Designing a nanobody against a trypanosomatid dynein-associated protein

The target is a putative dynein-associated protein from Trypanosomatidae, or possibly one domain of it. Its binding site combines helices, an exposed strand and a loop.

Target sequence: MNKANPSAAEREAHLQNVEDTLNRIAHHEGVLGYFIMEPQKGKLLSFAGFRGSSREAHRYADTLKGFIDLTTSTVRTIDWKDEMTFLRISCDAVDILVAPDANKEYTMVVVQTVKGRCA

Starting nanobody: EVQLLESGGGEVQPGGSLRLSCAASGFSLRYTANSWYRQAPGKQREWVSTISRLGATDYAESVKGRFTISRDNAKNTLYLQMSSLRAEDTAVYYCAAEELGSSADSSEIYWGQGTLVTVKP

Predicted structure:
Amino acid sequence: MNKANPSAAEREAHLQNVEDTLNRIAHHEGVLGYFIMEPQKGKLLSFAGFRGSSREAHRYADTLKGFIDLTTSTVRTIDWKDEMTFLRISCDAVDILVAPDANKEYTMVVVQTVKGRCA
Amino acid sequence: EVQLLESGGGEVQPGGSLRLSCAASGFSLRYTANSWYRQAPGKQREWVSTISRLGATDYAESVKGRFTISRDNAKNTLYLQMSSLRAEDTAVYYCAAEELGSSADSSEIYWGQGTLVTVKP
Repeated sequence: MNKANPSAAEREAHLQNVEDTLNRIAHHEGVLGYFIMEPQKGKLLSFAGFRGSSREAHRYADTLKGFIDLTTSTVRTIDWKDEMTFLRISCDAVDILVAPDANKEYTMVVVQTVKGRCA
Repeated sequence: EVQLLESGGGEVQPGGSLRLSCAASGFSLRYTANSWYRQAPGKQREWVSTISRLGATDYAESVKGRFTISRDNAKNTLYLQMSSLRAEDTAVYYCAAEELGSSADSSEIYWGQGTLVTVKP
């Protein structure tokens, strides 16, 4: 049974709900910022945090896009029916959390400090 | 012609409230991230608040709990509701709208001319 594509309004409402959830988490957990990007060209669909600086969000998006594409390709090479669903990059100063949308319409990225962790 | 026009500034007593408006023309705020900034005399411009394209809000710590950013896409207008105003909130307030691109260099940012808010000592 084929799954019907959601309408543009349904996709926008879903994306809004996802961002509302991310925004609540970001205010609670020491998040530097988050953004949502279109995966093919890396266009930012939305961002928050980074002290209002879209430049910082773009810096992460531009740098990460090729690596995200590579991890997706790697998973499909192992099993063509599979997809990368979550990626965590842990660094000295930050964690970068990447969650692609199952429908491949967008990718969520959260950058959080490790300041509250036992490092 | 692309334009952002702030209004609603004025003089107010400490503890008072004001609502700033920023009307956009020549483009739609619906597809932009929108921010308020302010600049006090002799100070650098500082970020106040942002509402994302999808409606998520964020605030500078100095205004959190006192200011509320909102956007009315039907009226193509950005708002800043300011409450519990203090002398240190005295500044020229600027709105900004950013059309996000694929990179920082391909994004376009539009600025208003500013509206003055004076909180009497």

Residues are numbered sequentially along each chain, not by an antibody scheme. Of the binder's three recognition loops, CDR2 faces the target helix bearing Glu12, Glu19 and Asn23, CDR1 lies near the strand around Phe47, and CDR3 reaches from that strand to the helix bearing His58.

Structures and outcomes here are computed, not measured, with each change judged by how a model rates the predicted interface. Each candidate is compared with the parent sequence, the best design up to that point.

The first candidate is D58N, in CDR2, where binder Asp58 hydrogen bonds to the backbone of target Gly49. Predicted binding is about the same, and the parent stays. Asn58 only grazes Gly49, which suggests that neither the charge nor that hydrogen bond is essential.

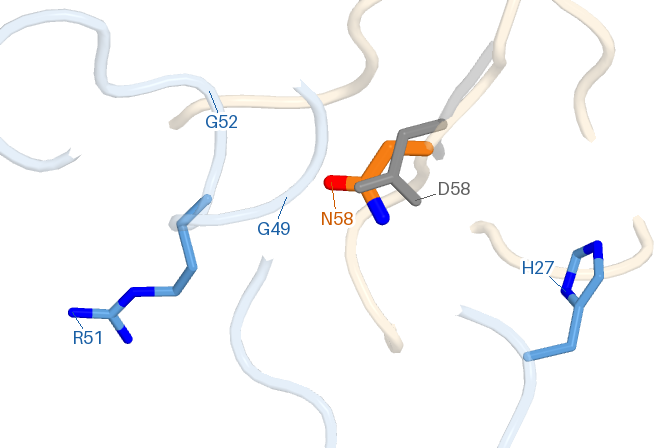
D58N, with the old side chain in gray, the new one in orange, and target His27, Gly49, Arg51 and Gly52 in blue. Only one of the repeated predictions is pictured each time, with dashes for its possible hydrogen bonds; the text goes by what most predictions agree on, which may be fewer bonds.

S103N alters a CDR3 serine that brushes target His58 and Asp62. This candidate is expected to bind about as well as its parent and is not kept. Asn103 makes the same faint contacts, as might be expected at the rim of an interface.

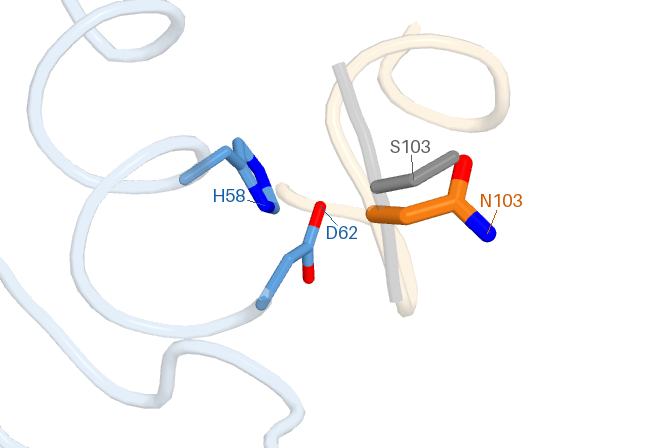
S103N beside target His58 and Asp62.

A33F/G101Q enlarges two small binder residues. Ala33 in CDR1 just reaches target Phe47, and Gly101 in CDR3 skims Lys43, Leu44 and His58. The pair is predicted to bind more tightly and becomes the parent sequence. Phe33 rests against target Ser46 and Phe47, while Gln101 makes little contact. Elsewhere, binder Leu54 meets Glu12, Asp58 meets Ala48, and the Thr57 backbone hydrogen bonds to Asn23, although Arg53 loses its bond to the Leu45 backbone. The aromatic ring plausibly fills space that alanine left empty, but this candidate cannot separate the two replacements.

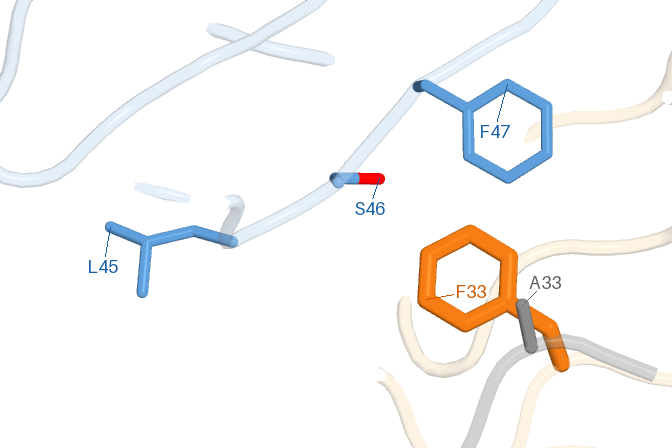
A33F beside target Leu45, Ser46 and Phe47.

In R53S, the CDR2 arginine that forms a salt bridge with target Glu12 becomes serine. The result is expected to be a weaker binder. Ser53 hydrogen bonds to the target Leu45 backbone, binder Arg30 takes over the salt bridge, and binder Ser107 bonds to His58, but Leu54 loses its packing against Glu12 and Gln16. The new polar contacts apparently do not make up for a less well seated CDR2.

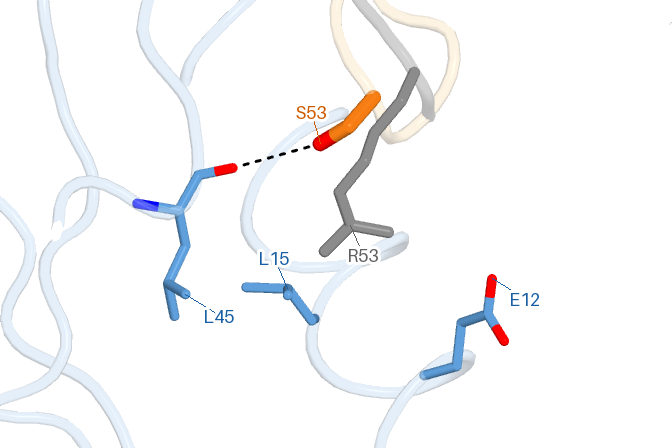
R53S beside target Glu12, Leu15 and Leu45.

L100I changes the CDR3 leucine lying against target Leu44 and Phe47. It is predicted to bind far worse, and the model cannot place it reliably on the target. Isoleucine is equally large and hydrophobic but branches nearer the backbone, so shape probably matters here.

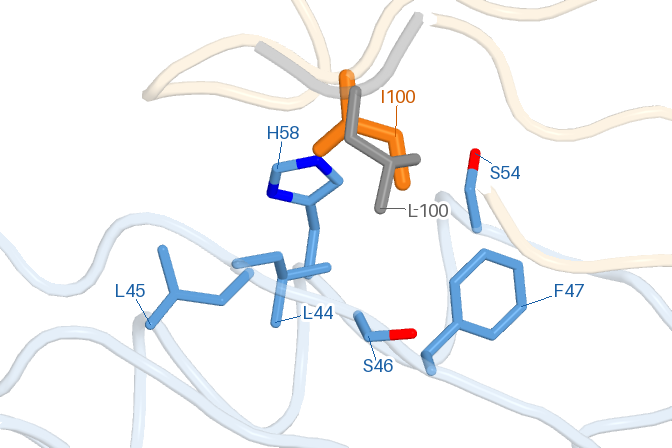
L100I beside target Leu44 through Phe47, Ser54 and His58.

Next is D58E/S102G. Binder Asp58 sits against target Ala48 and bonds to the Gly49 backbone, while Ser102 in CDR3 lightly touches Lys43. Predicted binding is much weaker, with no dependable bound arrangement. Either the longer acid or a more flexible CDR3 could be responsible.

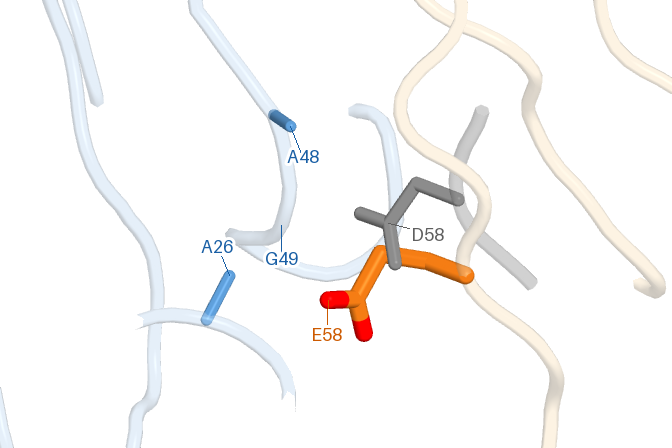
D58E beside target Ala26, Ala48 and Gly49.

S106D puts a negative charge at a CDR3 position with no lasting target contact. The prediction is essentially unchanged, so the parent stands. Asp106 also stays clear of the target, and its charge is presumably accommodated by water.

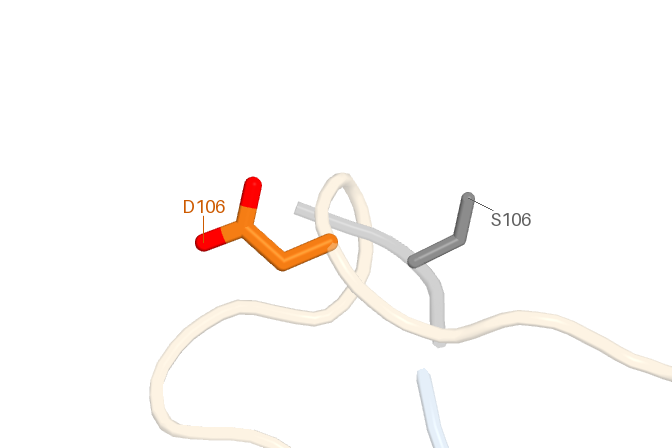
S106D, with the old binder laid onto the new pose and no target residue near enough to draw.

S52E/L54F changes two CDR2 residues. Ser52 hydrogen bonds to target Glu19, and Leu54 lies along Glu12, Leu15 and Gln16, its backbone bonding to Gln16. This is expected to be a far weaker binder, and no convincing complex emerges. Glu52 may repel Glu19, or Phe54 may crowd the helix, and the two effects cannot be told apart.

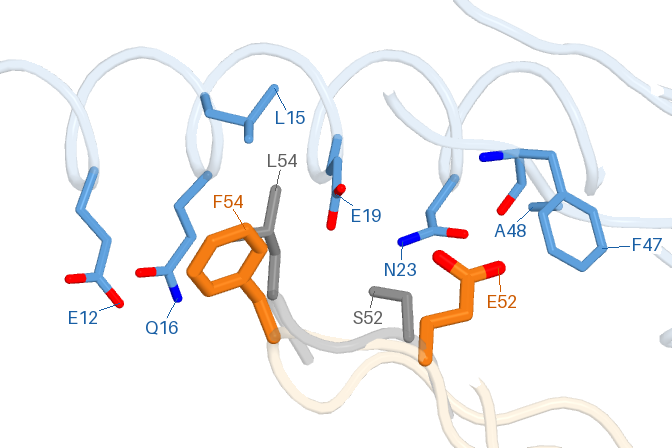
S52E/L54F, with target residues including Glu12, Leu15, Gln16 and Glu19.

T32F replaces a CDR1 threonine that makes no consistent contact with the target. The candidate is predicted to bind better, making T32F/A33F/G101Q the parent sequence. Phe32 has no consistent contact either, so contacts do not explain the gain. An effect on the shape of CDR1 is one possibility.

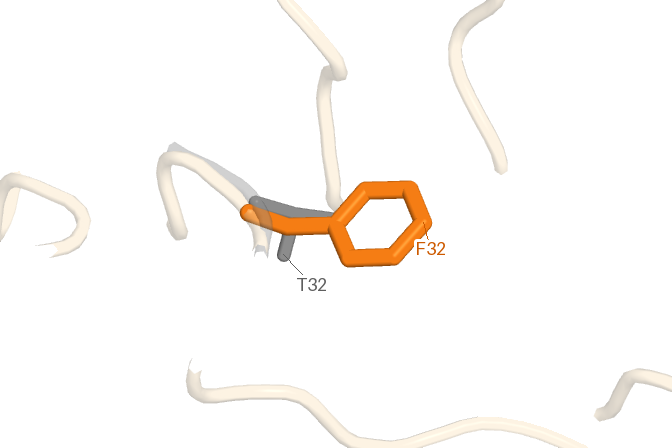
T32F, with no target residue near enough to draw.

D58E now appears alone, lengthening the binder aspartate that meets target Ala48 and Gly49. It is predicted to bind far more weakly, and its position on the target is uncertain. Since asparagine was tolerated in an earlier parent, length seems to matter more than charge at this position.

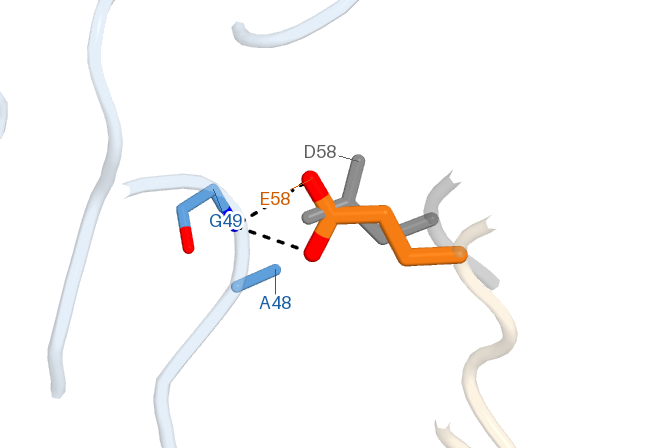
D58E beside target Ala48 and Gly49.

With L100H, a polar ring replaces the binder leucine that contacts target Leu44 and Phe47. The model predicts much worse binding and offers no trustworthy placement. Together with L100I, this suggests that the hydrophobic patch prefers the particular shape of leucine, and perhaps its nonpolar character too.

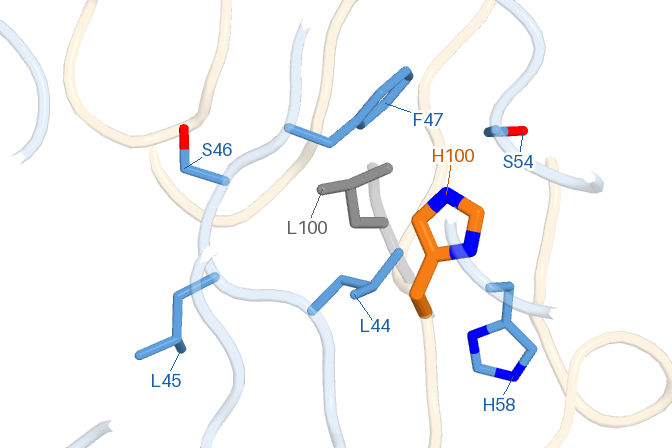
L100H beside target Leu44 through Phe47, Ser54 and His58.

F33Q exchanges the binder ring lying over target Ser46 and Phe47 for a flexible amide side chain. The candidate is predicted to bind more weakly. Gln33 keeps the contact with Phe47 but not with Ser46, consistent with a broad ring covering the strand better.

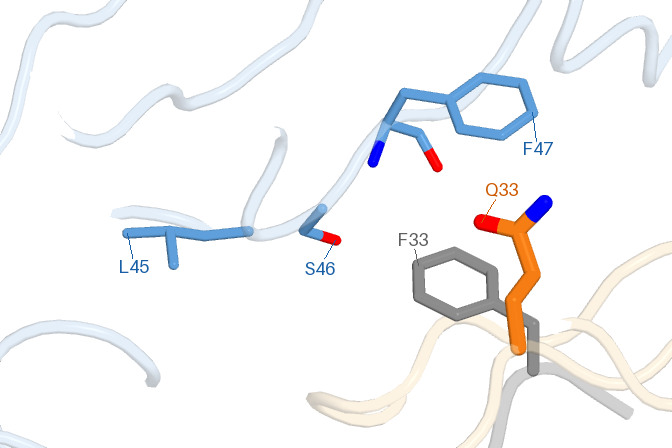
F33Q beside target Leu45, Ser46 and Phe47.

F33P puts proline in place of the same ring, again opposite target Ser46 and Phe47. A far weaker binder is expected, and no reliable complex is obtained. Proline has little reach, lacks a backbone NH and restricts the chain, so it may both lose the packing and distort CDR1.

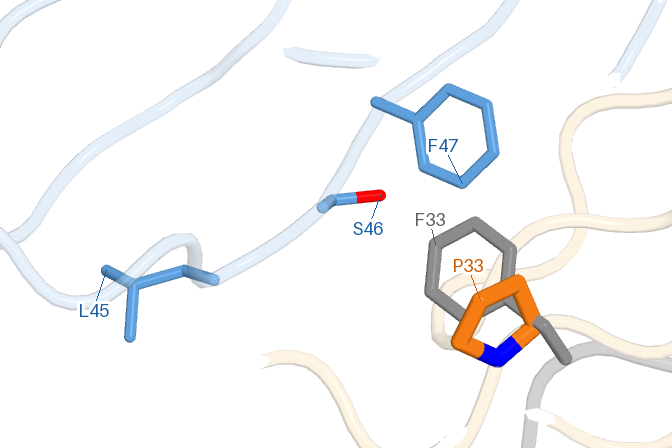
F33P beside target Leu45, Ser46 and Phe47.

Q101G restores the original glycine in CDR3, where Gln101 in the current parent makes a backbone hydrogen bond to target His58. This candidate is predicted to bind more tightly, and the parent sequence becomes T32F/A33F. Gly101 hardly meets His58, so the gain is not explained by contacts, though glycine may let the loop relax. The result also points to Phe33 as the likely useful half of A33F/G101Q.

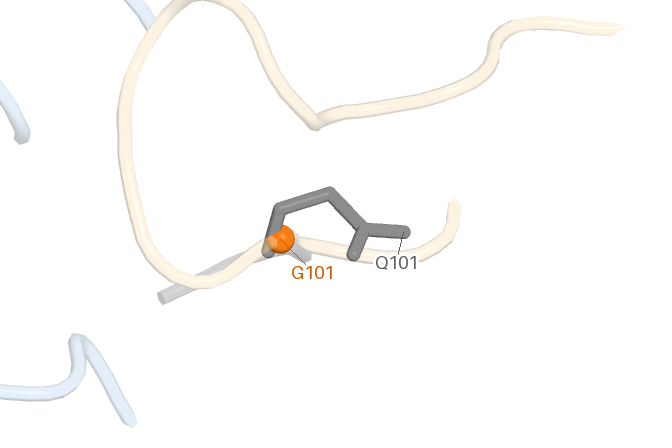
Q101G, with no target residue near enough to draw.

F33Q/D58E combines replacements at binder Phe33, which covers target Ser46 and Phe47, and Asp58, which meets Ala48 and Gly49. The combination is predicted to bind far worse. Gln33 retains only Phe47, and Glu58 keeps the backbone hydrogen bond but leans on Gly49 instead of Ala48. Binder Leu54 loses its packing and hydrogen bond with Gln16, and Thr57 loses its bond to Asn23. One reading is that the longer acid shifts CDR2 along the helix, though Gln33 may contribute.

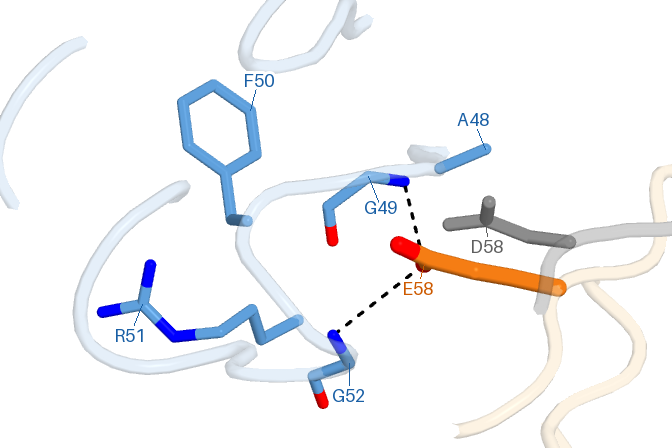
D58E beside target Ala48 through Gly52.

A56G/G101S removes the CDR2 methyl group that nestles against target Glu19 and Asn23, and adds a side chain where Gly101 grazes His58. Predicted binding is weaker. Gly56 only skims Glu19, Asn23 and Tyr34, and binder Leu54 loses its backbone bond to Gln16, while Ser101 gains one to His58. Lost packing, a looser CDR2 or the loss of glycine at 101 could each contribute.

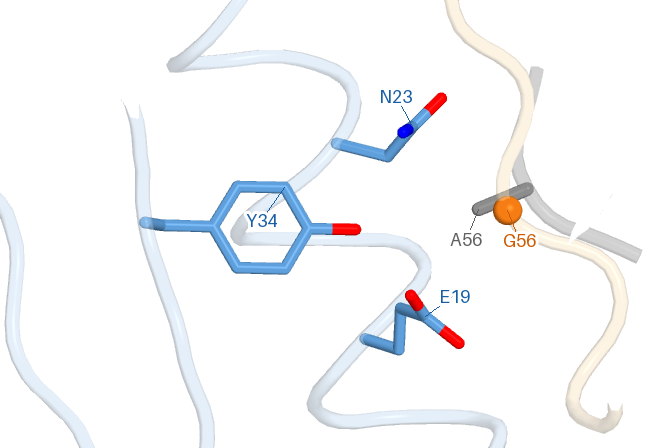
A56G beside target Glu19, Asn23 and Tyr34.

L54D/L100W changes two binder leucines. Leu54 lies along target Glu12, Leu15, Gln16 and Glu19, and Leu100 against Leu44 and Phe47. This is expected to be a much weaker binder, and the model finds no credible way to seat it. Asp54 would bring negative charge between two glutamates, and Trp100 may be too bulky, but neither is tested alone.

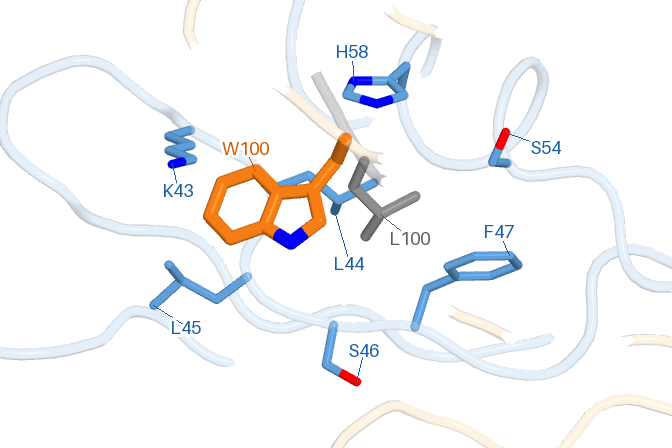
L100W, laid onto the earlier design's pose, beside target Lys43 through Phe47, Ser54 and His58.

The best design overall carries T32F/A33F. It is predicted to bind far better than the starting nanobody, with moderate confidence in the modelled interface.

Final nanobody: EVQLLESGGGEVQPGGSLRLSCAASGFSLRYFFNSWYRQAPGKQREWVSTISRLGATDYAESVKGRFTISRDNAKNTLYLQMSSLRAEDTAVYYCAAEELGSSADSSEIYWGQGTLVTVKP

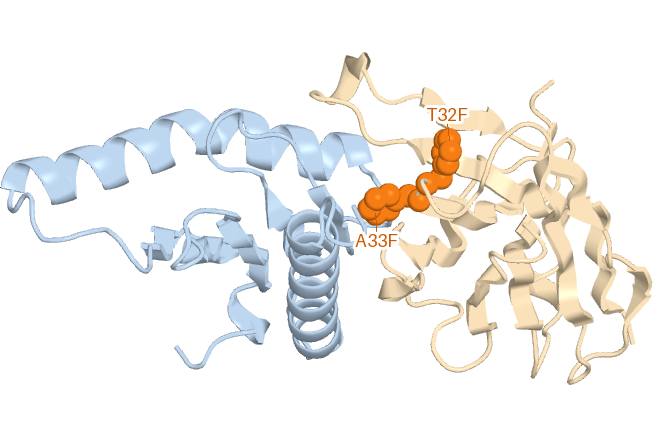
The whole final complex, with the target in pale blue, the binder in pale orange and the T32F/A33F side chains as orange spheres.

The predictions favor a binder that covers the target strand around Phe47 with well-fitted hydrophobic side chains, namely phenylalanine at 33 and leucine at 100. They also favor phenylalanine at 32 and glycine at 101, for reasons the contacts do not reveal. In CDR2 they favor Arg53 opposite target Glu12 and a short side chain, aspartate or possibly asparagine, at 58. A small hydrogen bonding Ser52 and nonpolar Leu54 and Ala56 appear to suit the acidic helix, although these were changed only in pairs. Binder positions 103 and 106 tolerate the polar replacements tried. The changes to avoid are lengthening residue 58, reshaping Leu100, putting glutamine or proline at 33 and, probably, placing acids next to target Glu12 and Glu19.